# Substitutions in a four-helix minibinder against the ribonuclease P subunit p14

## The surface covered by the binder

The target was ribonuclease P protein subunit p14 (isoform X2) from Scomber. The binder covers a mixed surface. Two helical stretches supply target Leu56, Tyr57, Val88, Trp91, Ser92, Thr95 and Leu96. A loop adds Gly98 and Phe99, and a strand running from Cys105 to Ser113 forms the far side. The surface is largely apolar, with Trp91 prominent, but it also offers exposed backbone and the positive charge of Arg108.

Target sequence: MKSDNKKDEPAVFKRVVSKNASPYNYMKVSLVLEDESTRLTAIELKQFIITGLKSLYGEVGAALSFDLLKYDEDTLTAFLRVSSRGLVKLWSSLTLLGFYQNQACAFRVLQVSPFLLALTGNSRDLQLD

The starting design was a 68-residue protein of four helices. Helices 2, 3 and 4 and the loops beside them face the target, and helix 1 lies mostly behind.

Starting design: DEEYEEIEILAKKLIEKIIDILPEKYYEFYKSKEFEERLKSNAKEAVKNGISAKEFMKAIYEELKNLQ

A model of the two together, with the target as the first chain:
Amino acid sequence: MKSDNKKDEPAVFKRVVSKNASPYNYMKVSLVLEDESTRLTAIELKQFIITGLKSLYGEVGAALSFDLLKYDEDTLTAFLRVSSRGLVKLWSSLTLLGFYQNQACAFRVLQVSPFLLALTGNSRDLQLD
Amino acid sequence: DEEYEEIEILAKKLIEKIIDILPEKYYEFYKSKEFEERLKSNAKEAVKNGISAKEFMKAIYEELKNLQ
Repeated sequence: MKSDNKKDEPAVFKRVVSKNASPYNYMKVSLVLEDESTRLTAIELKQFIITGLKSLYGEVGAALSFDLLKYDEDTLTAFLRVSSRGLVKLWSSLTLLGFYQNQACAFRVLQVSPFLLALTGNSRDLQLD
Repeated sequence: DEEYEEIEILAKKLIEKIIDILPEKYYEFYKSKEFEERLKSNAKEAVKNGISAKEFMKAIYEELKNLQ
């Protein structure tokens, strides 16, 4: 039975069950800061996620690749797009990040999906380019 | 839920492993209750997305190892 696998491999391991075929996953995250008045621009948020762990370990860290699709500066809520291969790395980095400009912080991963529309119960939250 | 209770146990084990590979200056942060709660919260979301608690905790540890 090869209909579920569009590849033409004849081997026994050919039976591939596709569980997440999307090249991308989408993450809805919020940043919680100790000082609730602190705000980040979209540029500052992206730089924090990319470089924040570097300051923790003192080395050039592994590159993170993701797109910031939407960001609400008032709620510090962001929608990120990441390759499915990079999802766990980004998720792990967000979990490990704990300081922004010497104040404590936390990323909360609110929802993850291979489908962007699944991240919102409200279509007006999806304003993409 | 049994996986959520497993998350509690695994989070504590992961924090001990993290401490083993990081400089002492980071111990206060990663041993904090705040970090433990964040770790558990993100793990619960990962479980909802089909990533077992064990897979999630392993991935975090491996990410730290790869940064060294």

No binding was measured for any design described here; structures and effects alike are computed predictions.

In the starting model, Tyr26, Phe29 and Tyr30 on helix 2 met the target's Leu56, Leu96 and Phe99 region. On helix 3, Arg38, Asn42 and Glu45 ran along the strand. Ala46, Ile51 and Phe56 surrounded target Trp91, while Ile60, Glu63 and Leu64 on helix 4 lay over the target's helices. Each mutant below was compared with the baseline, meaning the best design up to that point.

## Tyr30→Glu + Asn49→Leu + Ile60→Met

Tyr30, on helix 2, packed against target Leu96 and hydrogen-bonded to its backbone. Asn49, at the end of helix 3, touched target Val112, and Ile60 on helix 4 lay against target Ser92, Thr95 and Leu96. The triple mutant was less likely to bind, by the model, and the baseline was retained. The complex was not placed reliably, so the new contacts cannot be read. Glu30 would set a negative charge against apolar Leu96, a plausible contributor, but the three effects were not separated.

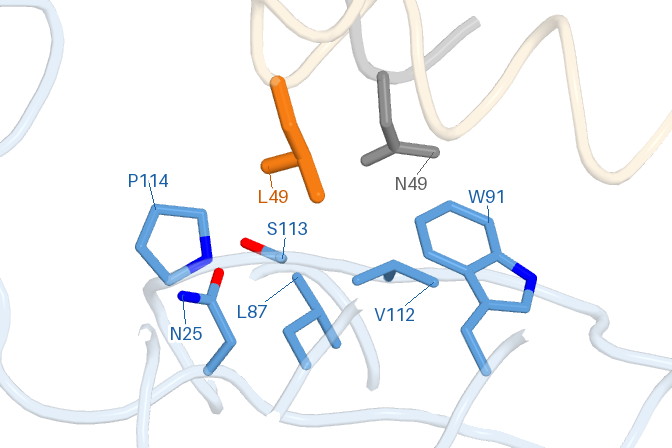
Close-up of Asn49→Leu, with the old side chain in gray, the new one in orange, and target residues Asn25, Leu87, Trp91, Val112, Ser113 and Pro114 in blue. Each close-up shows one of several predicted models, with close polar atoms joined by dashes; the discussion ignores those that don't recur across predictions.

## Tyr27→Leu

Tyr27 sits on helix 2 between two contact residues but had no steady contact with the target itself. Its replacement by leucine was predicted to be strongly damaging, and the baseline stood. No dependable placement was obtained for the mutant. The target contacts do not explain the loss; tyrosine's ring or hydroxyl may matter within the binder itself.

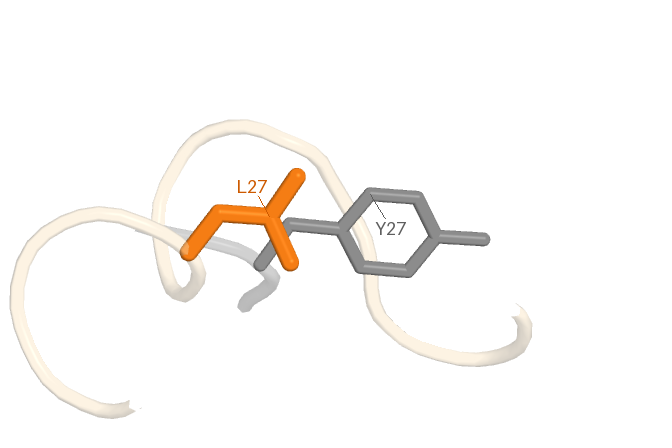
Close-up of Tyr27→Leu, where no target residue is close enough to be drawn.

## Ala59→Leu

Ala59 lies on the face of helix 4 toward the target, in only marginal contact with target Val88 and Ser92. With leucine there, predicted binding was greatly reduced, and the baseline was unchanged. The model gave no trustworthy position for the new side chain. Leucine is much larger than alanine, so crowding is the likely reason.

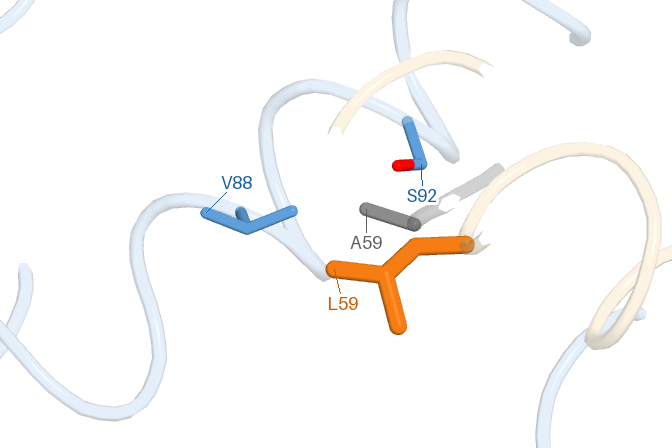
Close-up of Ala59→Leu near target residues Val88 and Ser92.

## Ala59→Asn

The same alanine, with the same slight contacts to target Val88 and Ser92, was next replaced by a polar residue. This mutant too was far less likely to bind, by the model, and was not carried forward. Again the interface could not be resolved with confidence. Asparagine differs from leucine in polarity but shares its greater size, which fits an inference that space at this position is short.

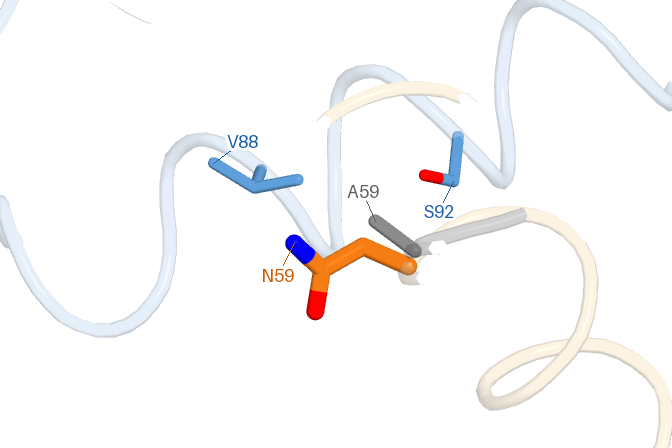
Close-up of Ala59→Asn near target residues Val88 and Ser92.

## Arg38→Asp + Ile60→Met + Leu67→Tyr

Arg38, in the middle of helix 3, packed on target Thr95 and Ala106 and hydrogen-bonded to the backbone of Leu97 and Cys105. Ile60 touched target Ser92, Thr95 and Leu96, and Leu67, near the C-terminus, touched target Leu53 and Tyr57. Together the substitutions were predicted to be tolerated, with binding essentially unchanged, so the baseline was kept. Asp38 retained target Ala106 and formed a salt bridge with target Arg108. Met60 kept all of isoleucine's contacts, while Tyr67 kept only Tyr57. The new salt bridge may have offset the lost arginine contacts.

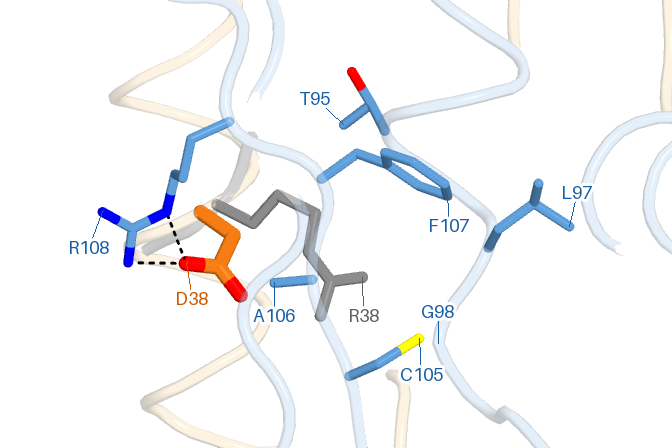
Close-up of Arg38→Asp with target residues Thr95, Leu97, Gly98, Cys105, Ala106, Phe107 and Arg108.

## Tyr26→Gln + Phe29→Ile + Glu37→Lys

On helix 2, Tyr26 packed on target Leu56 and hydrogen-bonded to the backbone of Ser55 and Leu56, while Phe29 packed on target Gly98 and Phe99. Glu37, on helix 3, had no steady target contact. Predicted binding was reduced, and the baseline remained in place. Gln26 lost its hold on the target, Ile29 kept only Phe99, and Lys37 came close to target Arg108. Two positive charges near each other should be unfavorable, though the separate contributions are unknown.

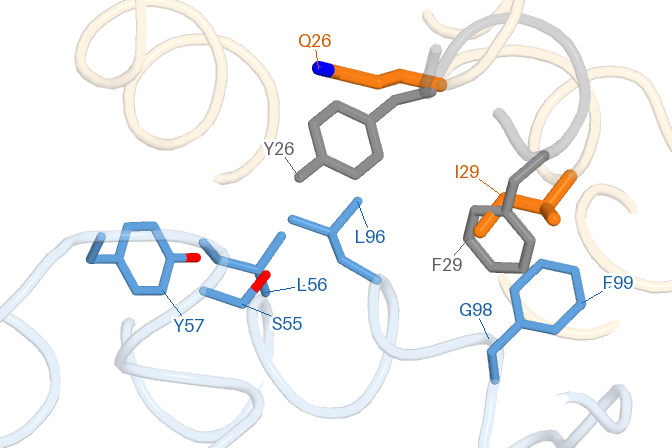
Close-up of Phe29→Ile and Tyr26→Gln with target residues Ser55, Leu56, Tyr57, Leu96, Gly98 and Phe99.

## Phe35→Ile + Arg38→Asn + Leu64→Ala

Phe35, on helix 3, packed on target Leu96. Arg38 made the contacts described above, and Leu64 on helix 4 packed on target Tyr57 and Leu96. The model judged this combination damaging, and the baseline was not replaced. The binder shifted on the surface. Ile35 had only fleeting contact with target Cys105 and Ala106, Asn38 hydrogen-bonded to the backbone of Phe107, and Ala64 kept Leu96 alone. Asn38 is neutral and cannot form the salt bridge seen with Asp38, which may be part of the reason.

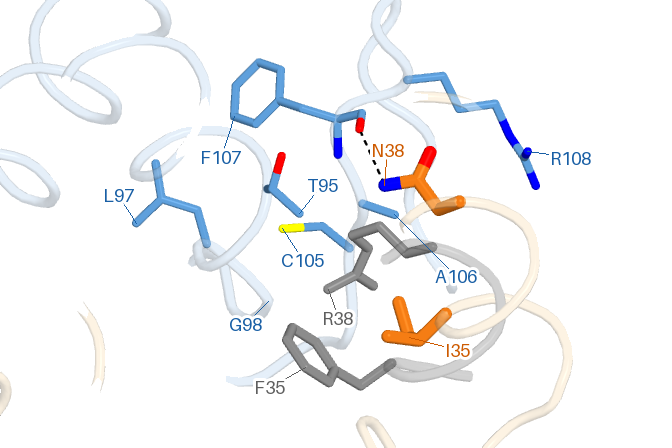
Close-up of Arg38→Asn and Phe35→Ile with target residues Thr95, Leu97, Gly98, Cys105, Ala106, Phe107 and Arg108.

## Glu16→Lys + Asn42→His + Glu63→Ile

Glu16, on helix 1, did not touch the target. Asn42, on helix 3, hydrogen-bonded to target Thr95 and to the backbone of Phe107 and Val109, and also packed on Val109. Glu63, on helix 4, lay against target Lys89 and Ser92. The combination was predicted to be highly advantageous and became the new baseline. His42 kept the bond to Thr95 and the one to the Phe107 backbone, and packed on target Trp91, Thr95 and Val109. Ile63 reached target Leu56, Tyr57, Ser92 and Leu96. An apolar residue at 63 probably suits that patch better than a charged one, but no single substitution can be credited.

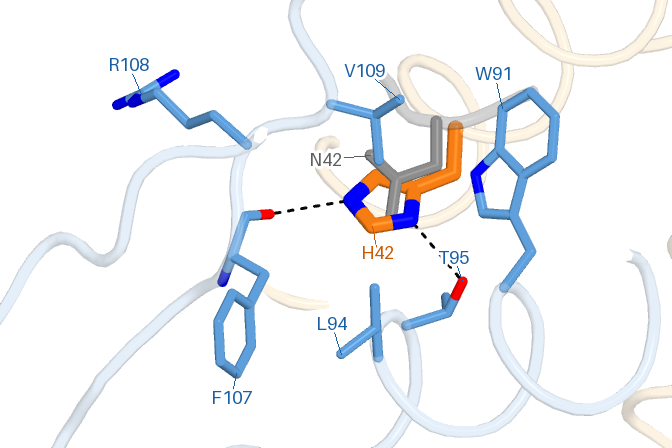
Close-up of Asn42→His with target residues Trp91, Leu94, Thr95, Phe107, Arg108 and Val109.

## Ala46→Trp + Ile51→Met + Ile60→His

Ala46, on helix 3, packed on target Trp91. Ile51, in the loop before helix 4, packed on target Val88 and Trp91, and Ile60 still held Ser92, Thr95 and Leu96. This mutant was far less likely to bind, by the model, and the baseline was unaltered. Trp46 covered both Val88 and Trp91, and His60 kept its predecessor's contacts and added a hydrogen bond to Thr95. Met51, however, was left with a weak touch on Trp91, and Arg38 lost several contacts. The bulk of tryptophan in alanine's place may have disturbed the fit.

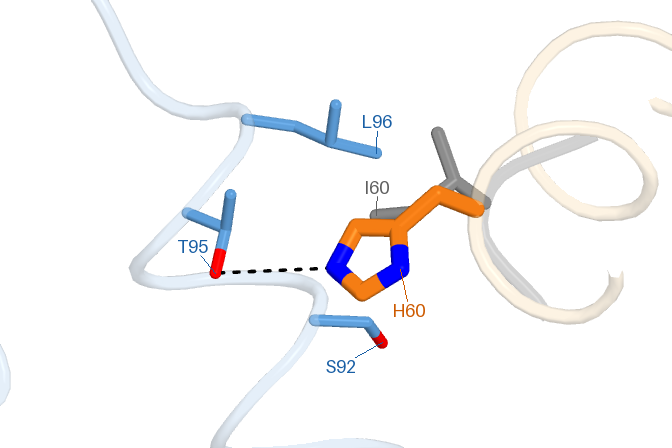
Close-up of Ile60→His with target residues Ser92, Thr95 and Leu96.

## Leu39→Trp + Glu45→Asp + Ala59→Lys

Leu39, on helix 3, made slight contact with target Thr95. Glu45, further along that helix, packed on target Trp91, and Ala59 remained at the edge of Val88 and Ser92. Predicted binding was reduced, and the mutant was set aside. Trp39 gained no firmer contact, and Asp45 stayed on Trp91. Lys59 packed on target Val88 and Lys89, so added size and a like charge near Lys89 are plausible contributors.

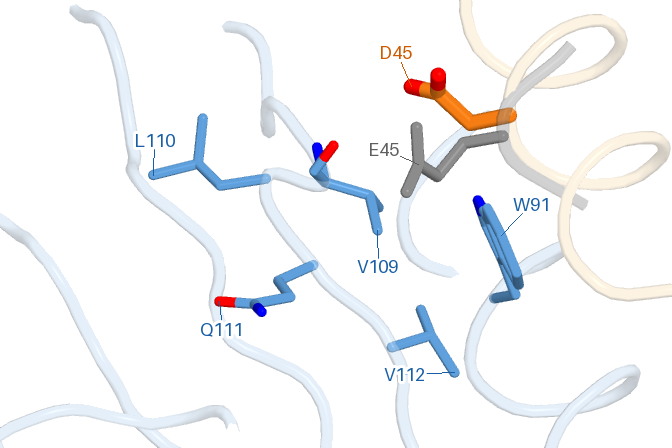
Close-up of Glu45→Asp with target residues Trp91, Val109, Leu110, Gln111 and Val112.

## Glu55→Val + Phe56→Tyr + Ile63→Ser

These three residues lie on helix 4. Glu55 only skirted target Val88, Phe56 packed on target Trp91, and Ile63 covered target Leu56, Tyr57, Ser92 and Leu96. A large loss was predicted, and the baseline stayed. Val55 had no steady contact. Tyr56 kept Trp91 and gained a hydrogen bond to Thr95, so the visible contacts at 56 do not account for the loss. Ser63 held only Tyr57, and its polarity probably suits this apolar patch poorly.

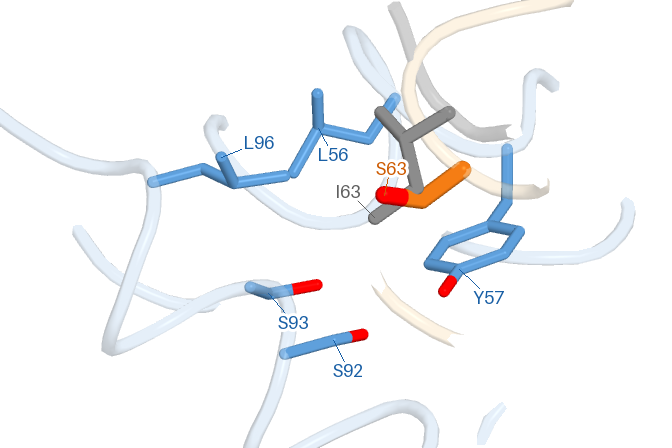
Close-up of Ile63→Ser with target residues Leu56, Tyr57, Ser92, Ser93 and Leu96.

## Ala43→Gly

Ala43 sits on helix 3 beside His42 and had no steady target contact. Glycine in its place was more likely to bind, by the model, and this single substitution was added to the baseline. Gly43 did not touch the target either. Around it, Tyr30 regained its hydrogen bond to the backbone of Leu96, His42 hydrogen-bonded to target Trp91, and Glu45 packed on Val109, while Arg38 and His42 each gave up one contact. Glycine usually makes a helix less stable, and the contacts do not clearly explain the gain; a small local adjustment is possible.

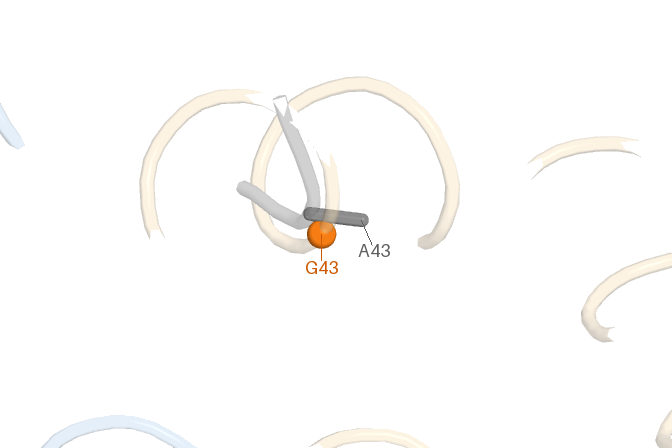
Close-up of Ala43→Gly, where no target residue is close enough to be drawn.

## Asp1→Ser + Lys44→Tyr + Leu64→Ser

Asp1, at the N-terminus, and Lys44, on helix 3, had no steady target contact. Leu64, on helix 4, packed on target Leu96. As a set, the substitutions were predicted to be advantageous and joined the baseline. Ser1 and Tyr44 remained clear of the target, and Ser64 still packed on Leu96. Elsewhere, Tyr26 met Phe99, and Arg38 moved to Arg108 and the backbone of Phe107, while Phe35 lost Leu96. These exchanges do not show which substitution helped, or why.

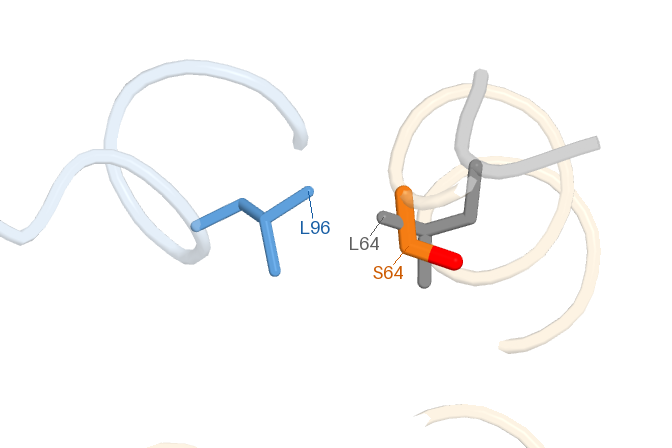
Close-up of Leu64→Ser with target residue Leu96.

## Leu39→Phe

Leu39 again made only light contact with target Thr95. Phenylalanine, tested alone, was predicted to be strongly damaging, and the baseline was kept. Phe39 did pack on Thr95, but Arg38 lost its hydrogen bond to the backbone of Phe107 and His42 its bond to that of Val109. The larger ring probably disturbed its neighbors on helix 3.

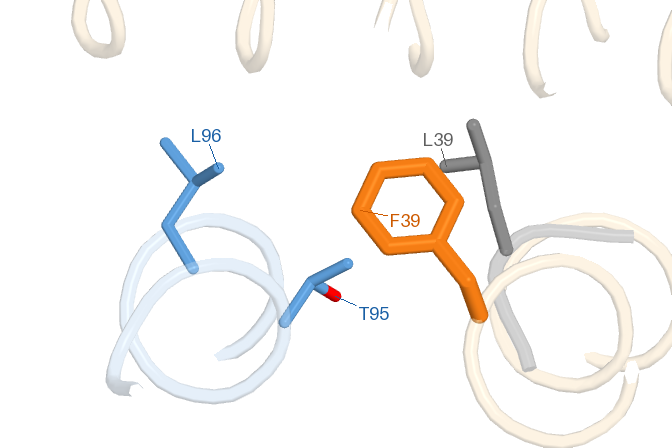
Close-up of Leu39→Phe with target residues Thr95 and Leu96.

## His42→Val + Phe56→Val + Ala59→Leu

His42 packed on target Thr95 and Val109 and hydrogen-bonded to Thr95 and to the backbone of Val109. Phe56 packed on target Trp91, and Ala59 skimmed Tyr57, Val88 and Ser92. Predicted binding was greatly reduced, leaving the baseline as it was. Val42 packed on Trp91 alone, Val56 had little more than a brush with Val88, and Leu59 packed on Val88 and Ser92. Valine's side chain cannot hydrogen-bond, so the loss of histidine's polar contacts is a likely contributor.

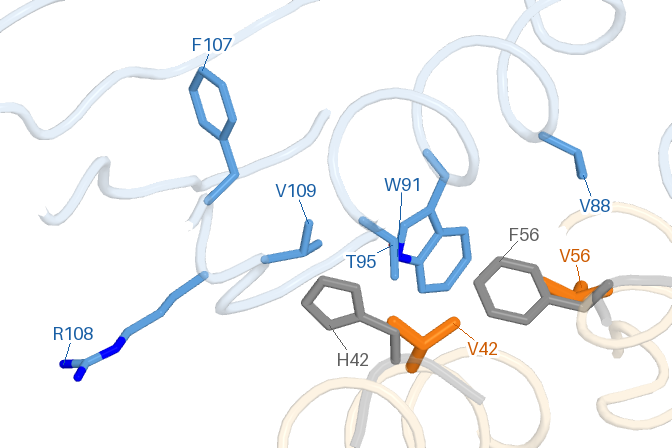
Close-up of His42→Val and Phe56→Val with target residues Val88, Trp91, Thr95, Phe107, Arg108 and Val109.

## Ile18→Leu + Glu45→Asn + Phe56→Leu

Ile18, on helix 1, was at the margin of target Leu96. Glu45 packed on target Trp91, Gln111 and Val112 and hydrogen-bonded to the backbone of Val112, and Phe56 packed on Trp91. The model predicted a severe loss, and the baseline held. Leu18 made no steady contact. Asn45 kept Trp91 and bonded to the backbone of Val109 instead, while Leu56 packed on Trp91 and Ser92. Asparagine is shorter than glutamate, which may explain its smaller reach along the strand.

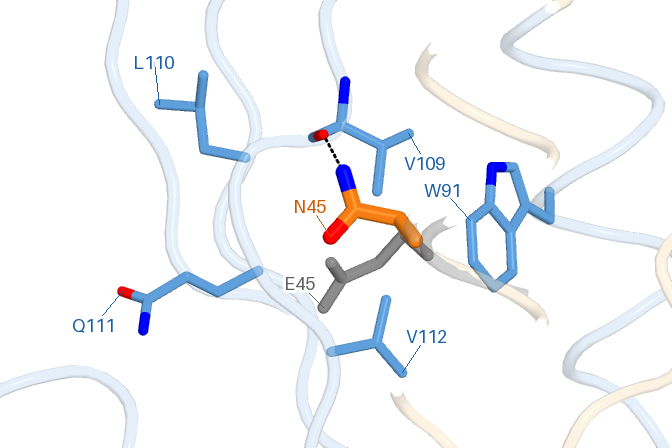
Close-up of Glu45→Asn with target residues Trp91, Val109, Leu110, Gln111 and Val112.

## Glu45→Asp + Ala46→Asp + Asn66→Ser

Glu45 held the strand as before, its neighbor Ala46 packed on target Trp91, and Asn66, near the end of helix 4, hydrogen-bonded to the backbone of target Leu56. This mutant was far less likely to bind, by the model, and was not adopted. Its pose was too uncertain for contacts to be assigned. Asp46 would bring a negative charge to apolar Trp91, a probable but unisolated cost.

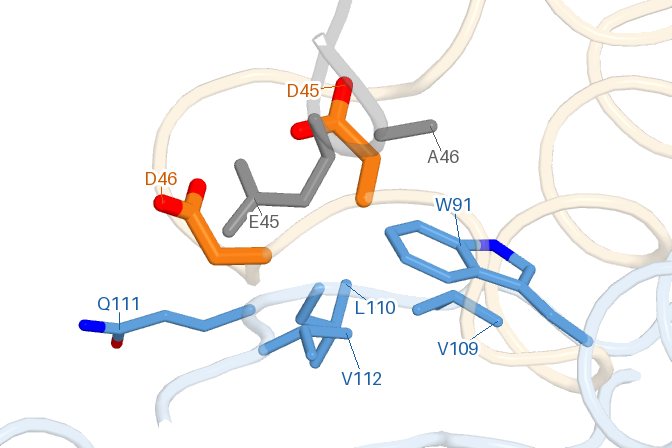
Close-up of Glu45→Asp and Ala46→Asp, with the variant laid onto the earlier design's pose, near target residues Trp91, Val109, Leu110, Gln111 and Val112.

## Arg38→Glu + Glu45→Val + Phe56→Ile

Arg38 now packed on target Ala106 and Arg108 and hydrogen-bonded to the backbone of Phe107. Glu45 and Phe56 kept their contacts with the strand and Trp91. The combined substitutions were predicted to be highly damaging, and the baseline persisted. The prediction did not converge on a credible interface. Val45 could not replace glutamate's side-chain hydrogen bond to the Val112 backbone, which may have contributed.

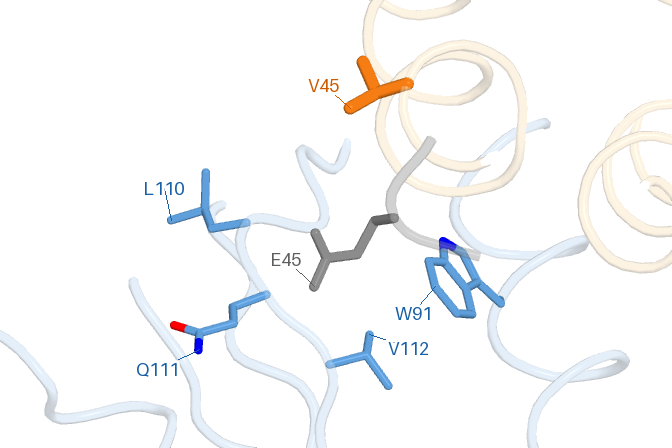
Close-up of Glu45→Val, with the variant laid onto the earlier design's pose, near target residues Trp91, Leu110, Gln111 and Val112.

## Ile63→Ala

Ile63 packed on target Leu56, Tyr57, Ser92 and Leu96. Shortened to alanine, with nothing else altered, it left predicted binding about unchanged, and the baseline was retained. Ala63 kept only Tyr57. Nearby, Ile60 packed on Leu96 and Asn66 on Leu56, which may have compensated for the lost contacts.

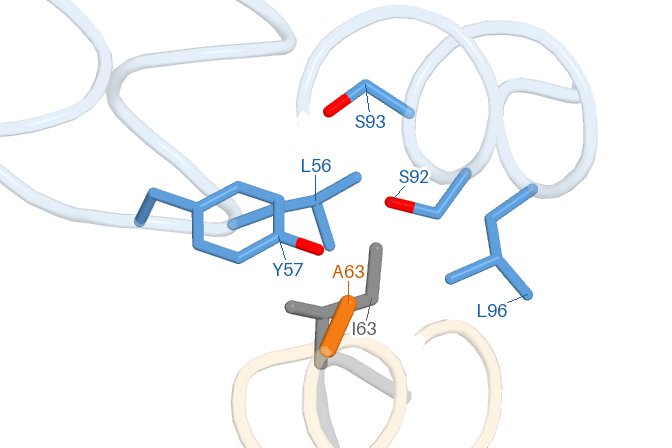
Close-up of Ile63→Ala with target residues Leu56, Tyr57, Ser92, Ser93 and Leu96.

## The final design

The best design overall was the baseline reached with Asp1→Ser + Lys44→Tyr + Leu64→Ser. It also carries Glu16→Lys, Asn42→His, Ala43→Gly and Glu63→Ile, and by the model it is far more likely to bind than the starting design.

Final design: SEEYEEIEILAKKLIKKIIDILPEKYYEFYKSKEFEERLKSHGYEAVKNGISAKEFMKAIYEISKNLQ

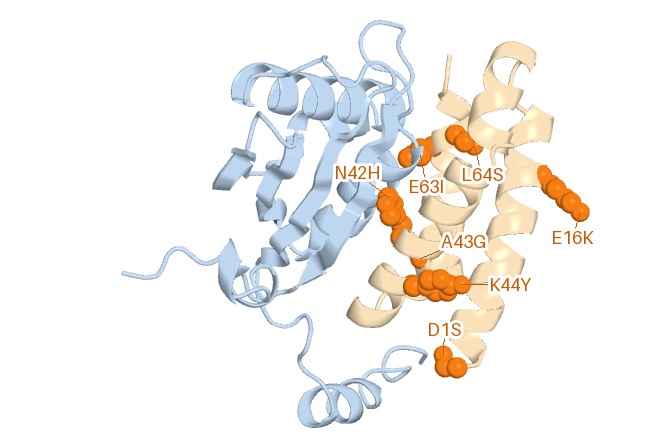
The whole final complex, with the target in pale blue, the binder in pale orange, and the side chains that differ from the start shown as orange spheres.

## What this target wants from a binder

The predictions favor an interface centered on target Trp91, flanked by the strand on one side and the Leu56, Tyr57 and Leu96 patch on the other. Phe56, Ala46 and Ile51 surround Trp91 in the final model. Every replacement of Phe56 (Tyr, Val, Leu or Ile) came in a mutant with a large predicted loss, as did Trp or Asp at 46. All of these were combinations, so keeping phenylalanine and alanine there is prudent rather than proven.

Along the strand, the predictions favor a side chain at 42 that can both pack and hydrogen-bond, as histidine does, and a glutamate at 45 long enough to reach Val112. Mutants with Asp, Asn or Val at 45 all fared worse, though never with that substitution alone. Arg38 contributes contacts, yet its need is less certain: a mutant with Asp38 was tolerated, whereas those with Asn38 or Glu38 were not.

Over the target's helices, position 63 favors an apolar residue. Alanine alone did as well as isoleucine, so filling the whole patch appears unnecessary, while serine appeared only in a damaging combination. Position 64 accepted serine within a favorable set. Tyr30 and Phe29 supply aromatic contacts to Leu96 and Phe99 that seem worth keeping, although their replacements were never tested alone.

The clearest warnings come from single substitutions. Added bulk at Ala59 or a phenylalanine at Leu39 was predicted to be strongly damaging, and so was the loss of Tyr27, which does not touch the target at all. Conversely, Ala43→Gly helped without making a contact. The predictions therefore favor keeping small residues where helix 4 runs close to the target, keeping charge away from Trp91, and treating the residues behind the interface as carefully as those within it.